Client: What chemical problem does this site on the thiosulfate sulfurtransferase GlpE pose for a nanobody?

Consultant: It mixes helix and loop, with small nonpolar side chains, rings, acidic groups and exposed backbone. A binder must cover the greasy parts while giving partners to any polar groups it buries. The structures and binding outcomes here all come from computation, not measurement.

Client: These are the sequences, each numbered sequentially rather than by an antibody scheme.

Target: MKTPHDLVLAAKQTVLEIPIDKAPAVIAQNDVLIDVREAEEFQSGHLPGAIHMSRGMLEFKLAANPQYQSRDLKITLYCKTSGRAALCAQSLKEMGYSHVSSIAGGFDAWQAAGFHVEKPVAPSFD

Starting binder: EVQLVESGGGVVQPGGSLRLSCVASRIDFSSSLSAWYRQTPGNQRDWLATITYNGRTYYADSVKGRFTVSRDNAKNTVYLQMNSLRPEDTALYYCRDFSRNYWGQGTLVTVSS

This is the structural model for those sequences.
Amino acid sequence: MKTPHDLVLAAKQTVLEIPIDKAPAVIAQNDVLIDVREAEEFQSGHLPGAIHMSRGMLEFKLAANPQYQSRDLKITLYCKTSGRAALCAQSLKEMGYSHVSSIAGGFDAWQAAGFHVEKPVAPSFD
Amino acid sequence: EVQLVESGGGVVQPGGSLRLSCVASRIDFSSSLSAWYRQTPGNQRDWLATITYNGRTYYADSVKGRFTVSRDNAKNTVYLQMNSLRPEDTALYYCRDFSRNYWGQGTLVTVSS
Repeated sequence: MKTPHDLVLAAKQTVLEIPIDKAPAVIAQNDVLIDVREAEEFQSGHLPGAIHMSRGMLEFKLAANPQYQSRDLKITLYCKTSGRAALCAQSLKEMGYSHVSSIAGGFDAWQAAGFHVEKPVAPSFD
Repeated sequence: EVQLVESGGGVVQPGGSLRLSCVASRIDFSSSLSAWYRQTPGNQRDWLATITYNGRTYYADSVKGRFTVSRDNAKNTVYLQMNSLRPEDTALYYCRDFSRNYWGQGTLVTVSS
């Protein structure tokens, strides 16, 4: 019988986790930064440059948008800590994305490292 | 609207120096993540350097030791100081701000004798 922790440990064996101290450089080098948390988490604050695709919708949103369909796309994922992002990264590798990484420690590690946290821009007034 | 404007490009001899500037309207660079890139025709943009809002810097191996990214919060400007320029540094140079995933229009640097 497998627990969620067992699934995450297995996923992490095949997923490139980026140490938080290197995350700003990796985000800048990669093509897209995706926050796989729930919408309320994203609205309360997210990494600069992140777009939102919840874990439950990630594979479908990537498949539906031509901008994200190339399997050479360099994707960085994060969640609150590490579990959801690891599972997502494994799923994307099964879909054939060859350049998928996740941020070790996720949003919490980013915030604890003292990096900037952003909120979504309100519509209509920029 | 938000606009990023790069400047400081031009023609320079090998071994020369240039300082590129990136000025933004309606974005506060002191609270943002910013980066410099360059692009030659027919190629993807190459990442060069990143500066965090706390002033931490990161560099691509190809430019480490020659290029320096910095920020002047009073002028709301991010700089790329380029020293010991080589012909392979010839490219269109872009700044990017991650608060809105915005790119500037680029400034051309040509390194030739």

How do they meet?

Consultant: The binder's framework Y37 and W47 sit against the target helix around A28. CDR2 spans target P24 and the G114 to H116 loop, CDR1 reaches H116, and CDR3 meets I27, A28, P48, G49 and E118. Each step edits the best design so far, the reference.

Client: Where does the variant with Y53->F and R100->D land relative to the reference?

Consultant: Far below it in the prediction, with no reliable pose. Binder Y53 in CDR2 rests on target H116, while R100 in CDR3 has no steady contact. Losing the hydroxyl or reversing a charge near the acidic target loop could be responsible.

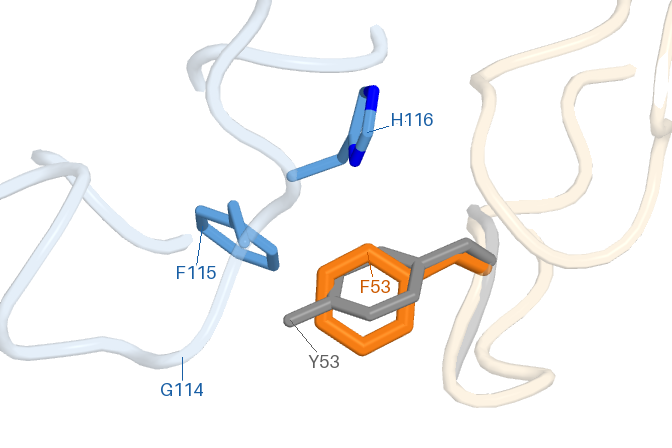
Y53->F overlaid on the earlier pose near target G114, F115 and H116, with the old side chain gray, the new orange and target residues blue. Dashes in these pictures mark polar contacts in a single prediction; a bond that most other predictions lack is treated as absent in the text.

Client: Is it true that Y58->S with S99->G would leave binding unaffected?

Consultant: No, predicted binding drops sharply and the pose becomes uncertain. Binder Y58 in CDR2 covers target P24 and A25 and hydrogen-bonds to the D21 backbone; S99 in CDR3 bonds to E118. The smaller replacements probably give up both anchors.

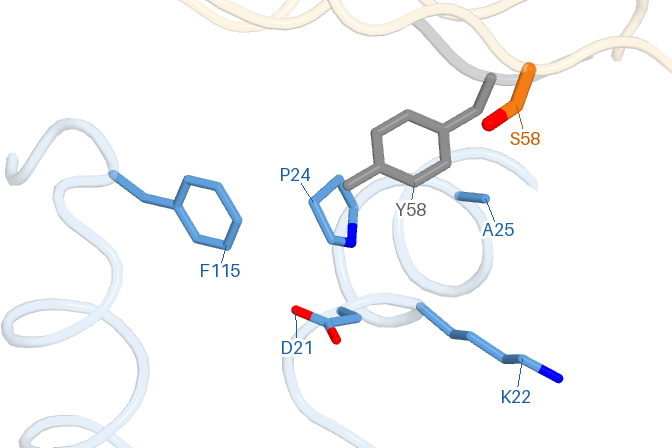
Y58->S beside target D21, P24, A25 and F115.

Client: Are S31->D and R96->L tolerated without loss of affinity?

Consultant: No, much of the predicted affinity is lost, and no dependable pose emerges. Binder S31 in CDR1 makes a backbone hydrogen bond to target H116, and R96 at the base of CDR3 grazes A28. Both edits make the binder more negative, which may suit this acidic site poorly.

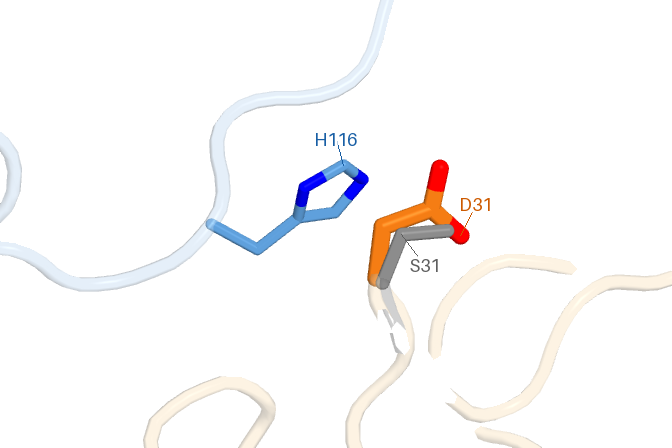
S31->D overlaid on the earlier pose near target H116.

Client: I'd welcome your opinion on whether S31->N alone pushes affinity up or down.

Consultant: Up, by prediction, so it becomes the reference. The backbone bond to target H116 persists, while binder N54 in CDR2 gains a bond to the A113 backbone and contact with F115. The benefit may be indirect, through how the loops settle.

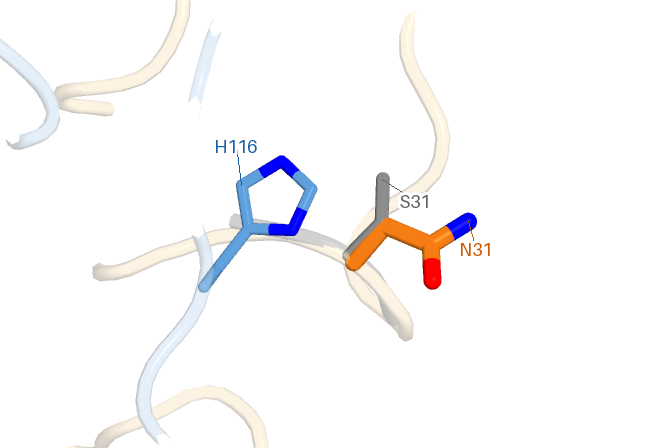
S31->N beside target H116.

Client: True or false: N31->R with T50->A would boost affinity.

Consultant: False; predicted affinity falls steeply. Binder R31 keeps the H116 bond, but A50 in CDR2 leaves target P24 and only brushes A28. N54 loses its new contacts and Y58 eases off D21, although Y53 gains F115. Uncovering the proline is one plausible cost.

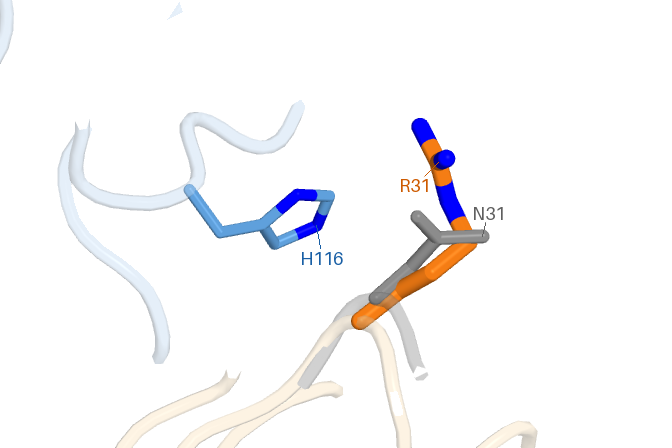
N31->R beside target H116.

Client: Where do Y58->W and S99->N put the design?

Consultant: Above the reference in the prediction, and both carry forward. Binder W58 retains the D21 backbone bond and the cover over target P24 and A25, and its larger ring reaches F115. N99 lies against E118, which serine now only skims. Together these apparently outweigh T52 leaving P24 and N54 leaving A113 and F115.

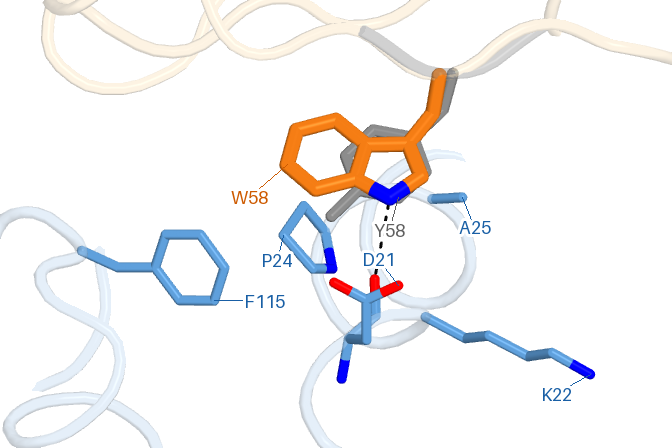
Y58->W among target D21, P24, A25 and F115.

Client: Would T52->S with Y53->H leave binding unchanged?

Consultant: No, predicted binding rises, making this the reference. In CDR2, S52 touches target F115 less than threonine does, but H53 contacts both F115 and H116. Binder T50 loosens from P24. Smaller side chains may let the ring nestle closer, though neither edit can be credited alone.

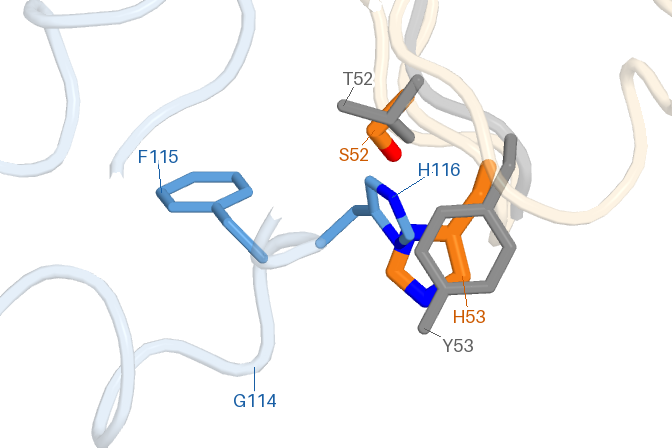
T52->S and Y53->H beside target G114, F115 and H116.

Client: Does the binder tolerate L33->S with N99->D?

Consultant: No, the predicted loss is large, with no trustworthy pose. Binder L33 in CDR1 covers target P24, and N99 now bonds to H116 while lying against E118. Serine removes nonpolar bulk, and aspartate would put like charges together; either could hurt.

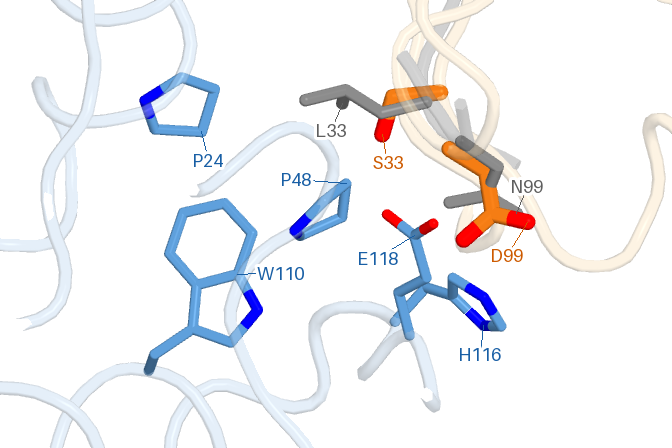
L33->S and N99->D overlaid on the earlier pose near target P24, P48, H116 and E118.

Client: Which way do F98->D and N99->Y push affinity?

Consultant: Far down, as modelled, again without a settled pose. Binder F98 in CDR3 fills the nonpolar patch of target I27, A28 and P48 and pairs backbones with G49. Burying a carboxylate there is likely costly, and tyrosine may crowd the space N99 occupies by H116 and E118.

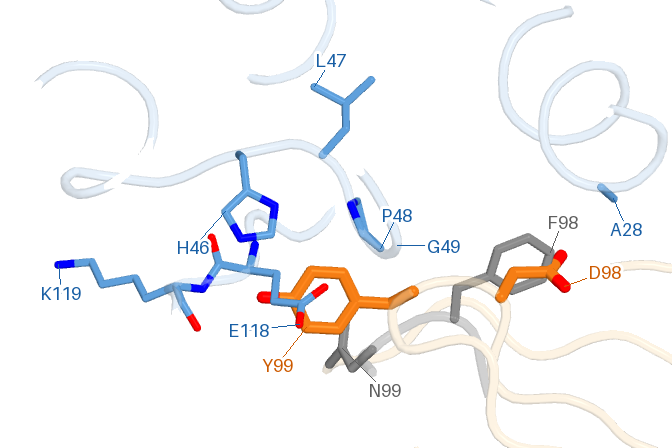
F98->D and N99->Y overlaid on the earlier pose near target A28, P48, G49 and E118.

Client: True or false: N54->E with R56->S would strengthen binding.

Consultant: False; predicted binding weakens. Binder N54 only grazes target G114, and E54 does reach F115, but S56 gives up the arginine's contact with that ring. CDR2 also becomes more negative, perhaps unhelpfully with target D21 nearby.

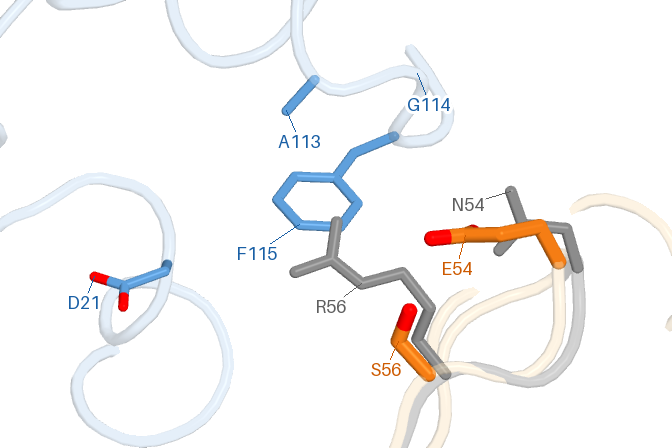
N54->E and R56->S near target D21, A113, G114 and F115.

Client: How does N31->Q with N101->A compare with the reference?

Consultant: It is predicted to land below. Binder Q31 preserves the H116 backbone bond, but alanine cannot make the bond from N101 in CDR3 to the target G49 backbone. F98 also leaves P48, and R100 loses a backbone bond to E118, suggesting that CDR3 loosens.

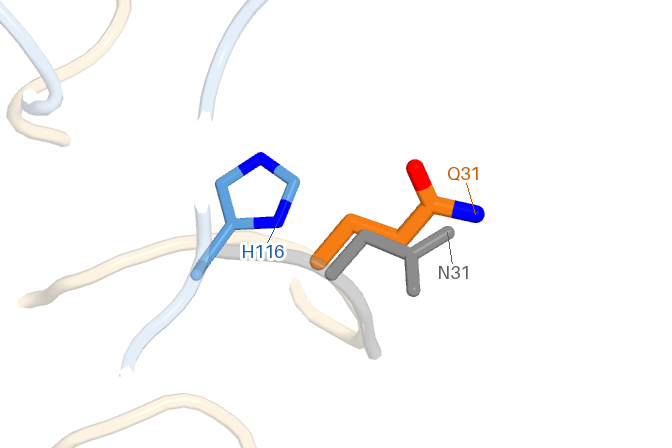
N31->Q beside target H116.

Client: Is it true that S34->M would leave binding unaffected?

Consultant: Yes, essentially, in the prediction, and the reference stays. Neither residue at this CDR1 position holds the target. Nearby changes seem to cancel: binder N99 bonds to target E118 and N31 trades its H116 bond for packing, while L33 leaves P24, F98 leaves P48, and binder D28 nears the like-charged E118.

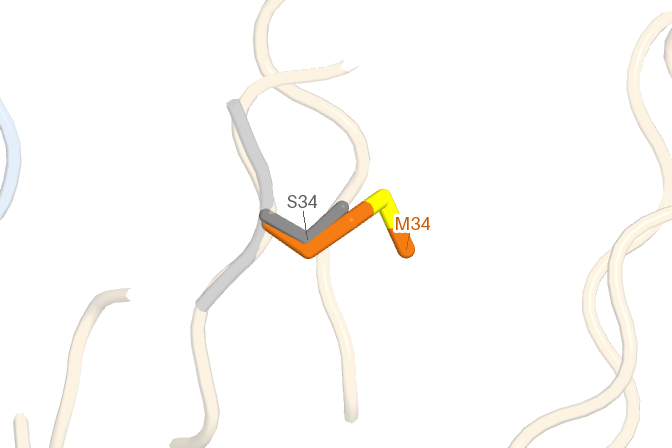
S34->M, with no target residue close enough to draw.

Client: Are N31->H and R96->M tolerated?

Consultant: No, predicted affinity drops heavily and the pose is unresolved. In the reference, binder N31 bonds to target H116 through backbone, and R96 just brushes I27 and A28. Those contacts explain little, though this is another poor result involving removal of that arginine.

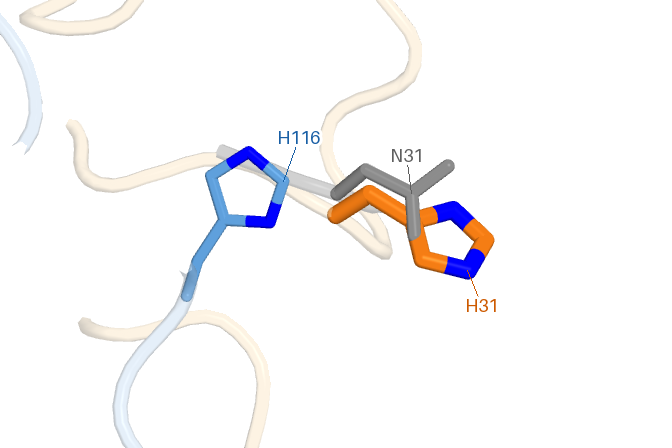
N31->H overlaid on the earlier pose near target H116.

Client: What is your opinion of S52->H with R96->K, up or down?

Consultant: Down, as computed. Binder H52 gains contact with target F115 and H116 and bonds to the H116 backbone, but H53 loses F115. K96 has no steady contact, and R100 loses its backbone bond to E118. The histidines may compete for room, or lysine's charge alone may not replace arginine.

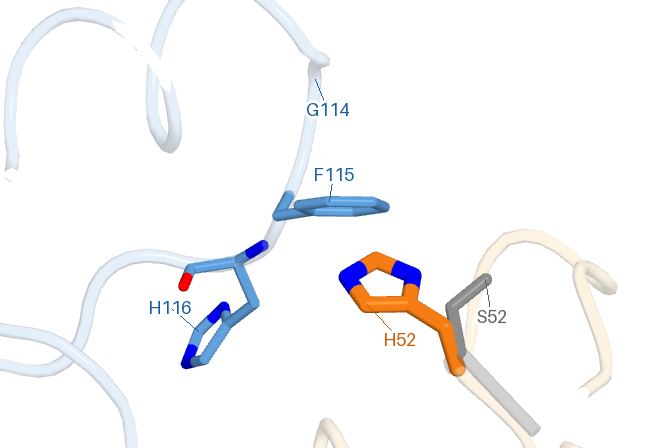
S52->H beside target G114, F115 and H116.

Client: True or false: T50->V with R100->K would raise affinity.

Consultant: False; predicted affinity stays level, so neither is kept. Binder V50 sits more firmly on target P24, and S52 gains F115. R100 by now has a salt bridge and backbone bond with E118; lysine keeps these but loses the K119 backbone bond and V121 contact. Gains and losses may balance.

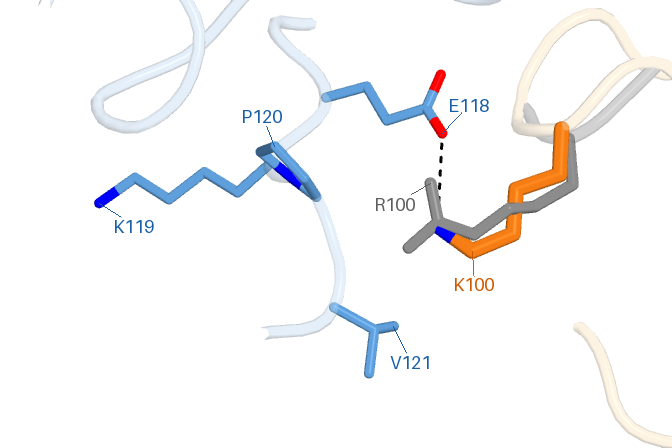
R100->K beside target E118, K119, P120 and V121.

Client: Where does G55->S with F98->I land?

Consultant: Above the reference by prediction, and it takes over. Binder position 55 in CDR2 stays clear of the target. I98 keeps only A28, giving up I27, P48 and the G49 pairing, while L33 moves from P24 to P48 and T50 settles on P24. N31 now packs against H116, though it and N99 lose their bonds there. Repacking or a stiffer CDR2 may help; the contacts alone don't explain the gain.

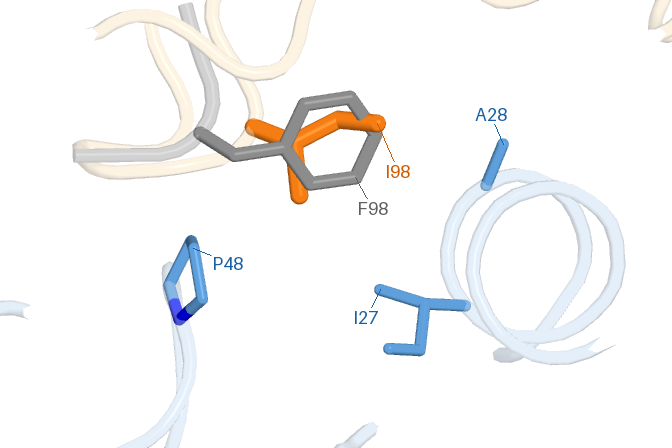
F98->I beside target I27, A28 and P48.

Client: Would R56->K leave binding unaffected?

Consultant: Yes, predicted binding is about the same, and the reference stands. Binder R56 bonds to the target A113 backbone and lies on F115, whereas lysine only skims both. Those contacts therefore seem dispensable, at least with the positive charge retained.

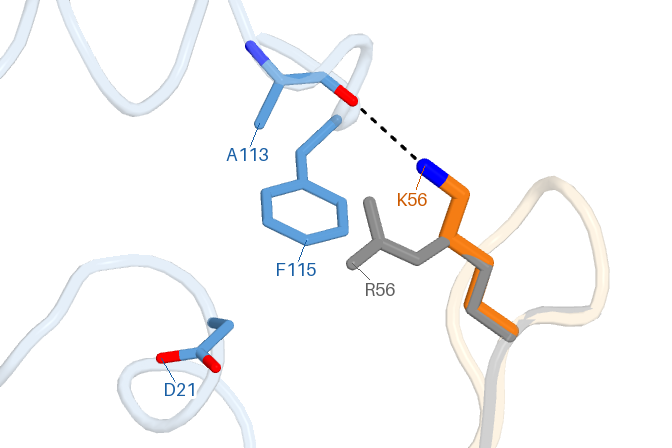
R56->K near target D21, A113 and F115.

Client: Which design is best overall?

Consultant: The one carrying S31->N, T52->S, Y53->H, G55->S, Y58->W, F98->I and S99->N. Its predicted binding is far better than the start's, with a confidently modelled interface.

Final binder: EVQLVESGGGVVQPGGSLRLSCVASRIDFSNSLSAWYRQTPGNQRDWLATISHNSRTWYADSVKGRFTVSRDNAKNTVYLQMNSLRPEDTALYYCRDINRNYWGQGTLVTVSS

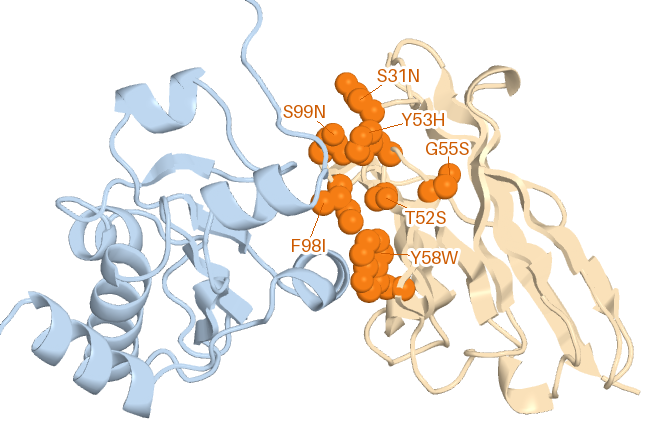
The whole final complex, with the target pale blue, the binder pale orange and side chains that differ from the start as orange spheres.

Client: So what does this target want from a binder?

Consultant: The predictions favor nonpolar cover over its helix and P48, with hydrogen bonds to exposed backbone. Binder W58 spans target P24, A25 and F115 and bonds to D21. Y37, W47 and I98 gather around A28, T50 covers P24, and L33 covers P48. Position 98 appears to need a hydrophobic side chain, though not necessarily a ring.

At target F115 and H116, they favor a small residue at binder 52, histidine at 53 and asparagine at 31. Neutral, polar N99 bonds to E118 and pairs backbones with G49. Arginine is the safest choice at 96, where it ends up bonding to the A28 backbone, while 56 and 100 appear to accept lysine too.

They disfavor adding acidic residues, removing those positive charges, and cutting 33, 50 or 58 down to serine or alanine. Most of that evidence comes from paired edits, so individual blame remains an inference.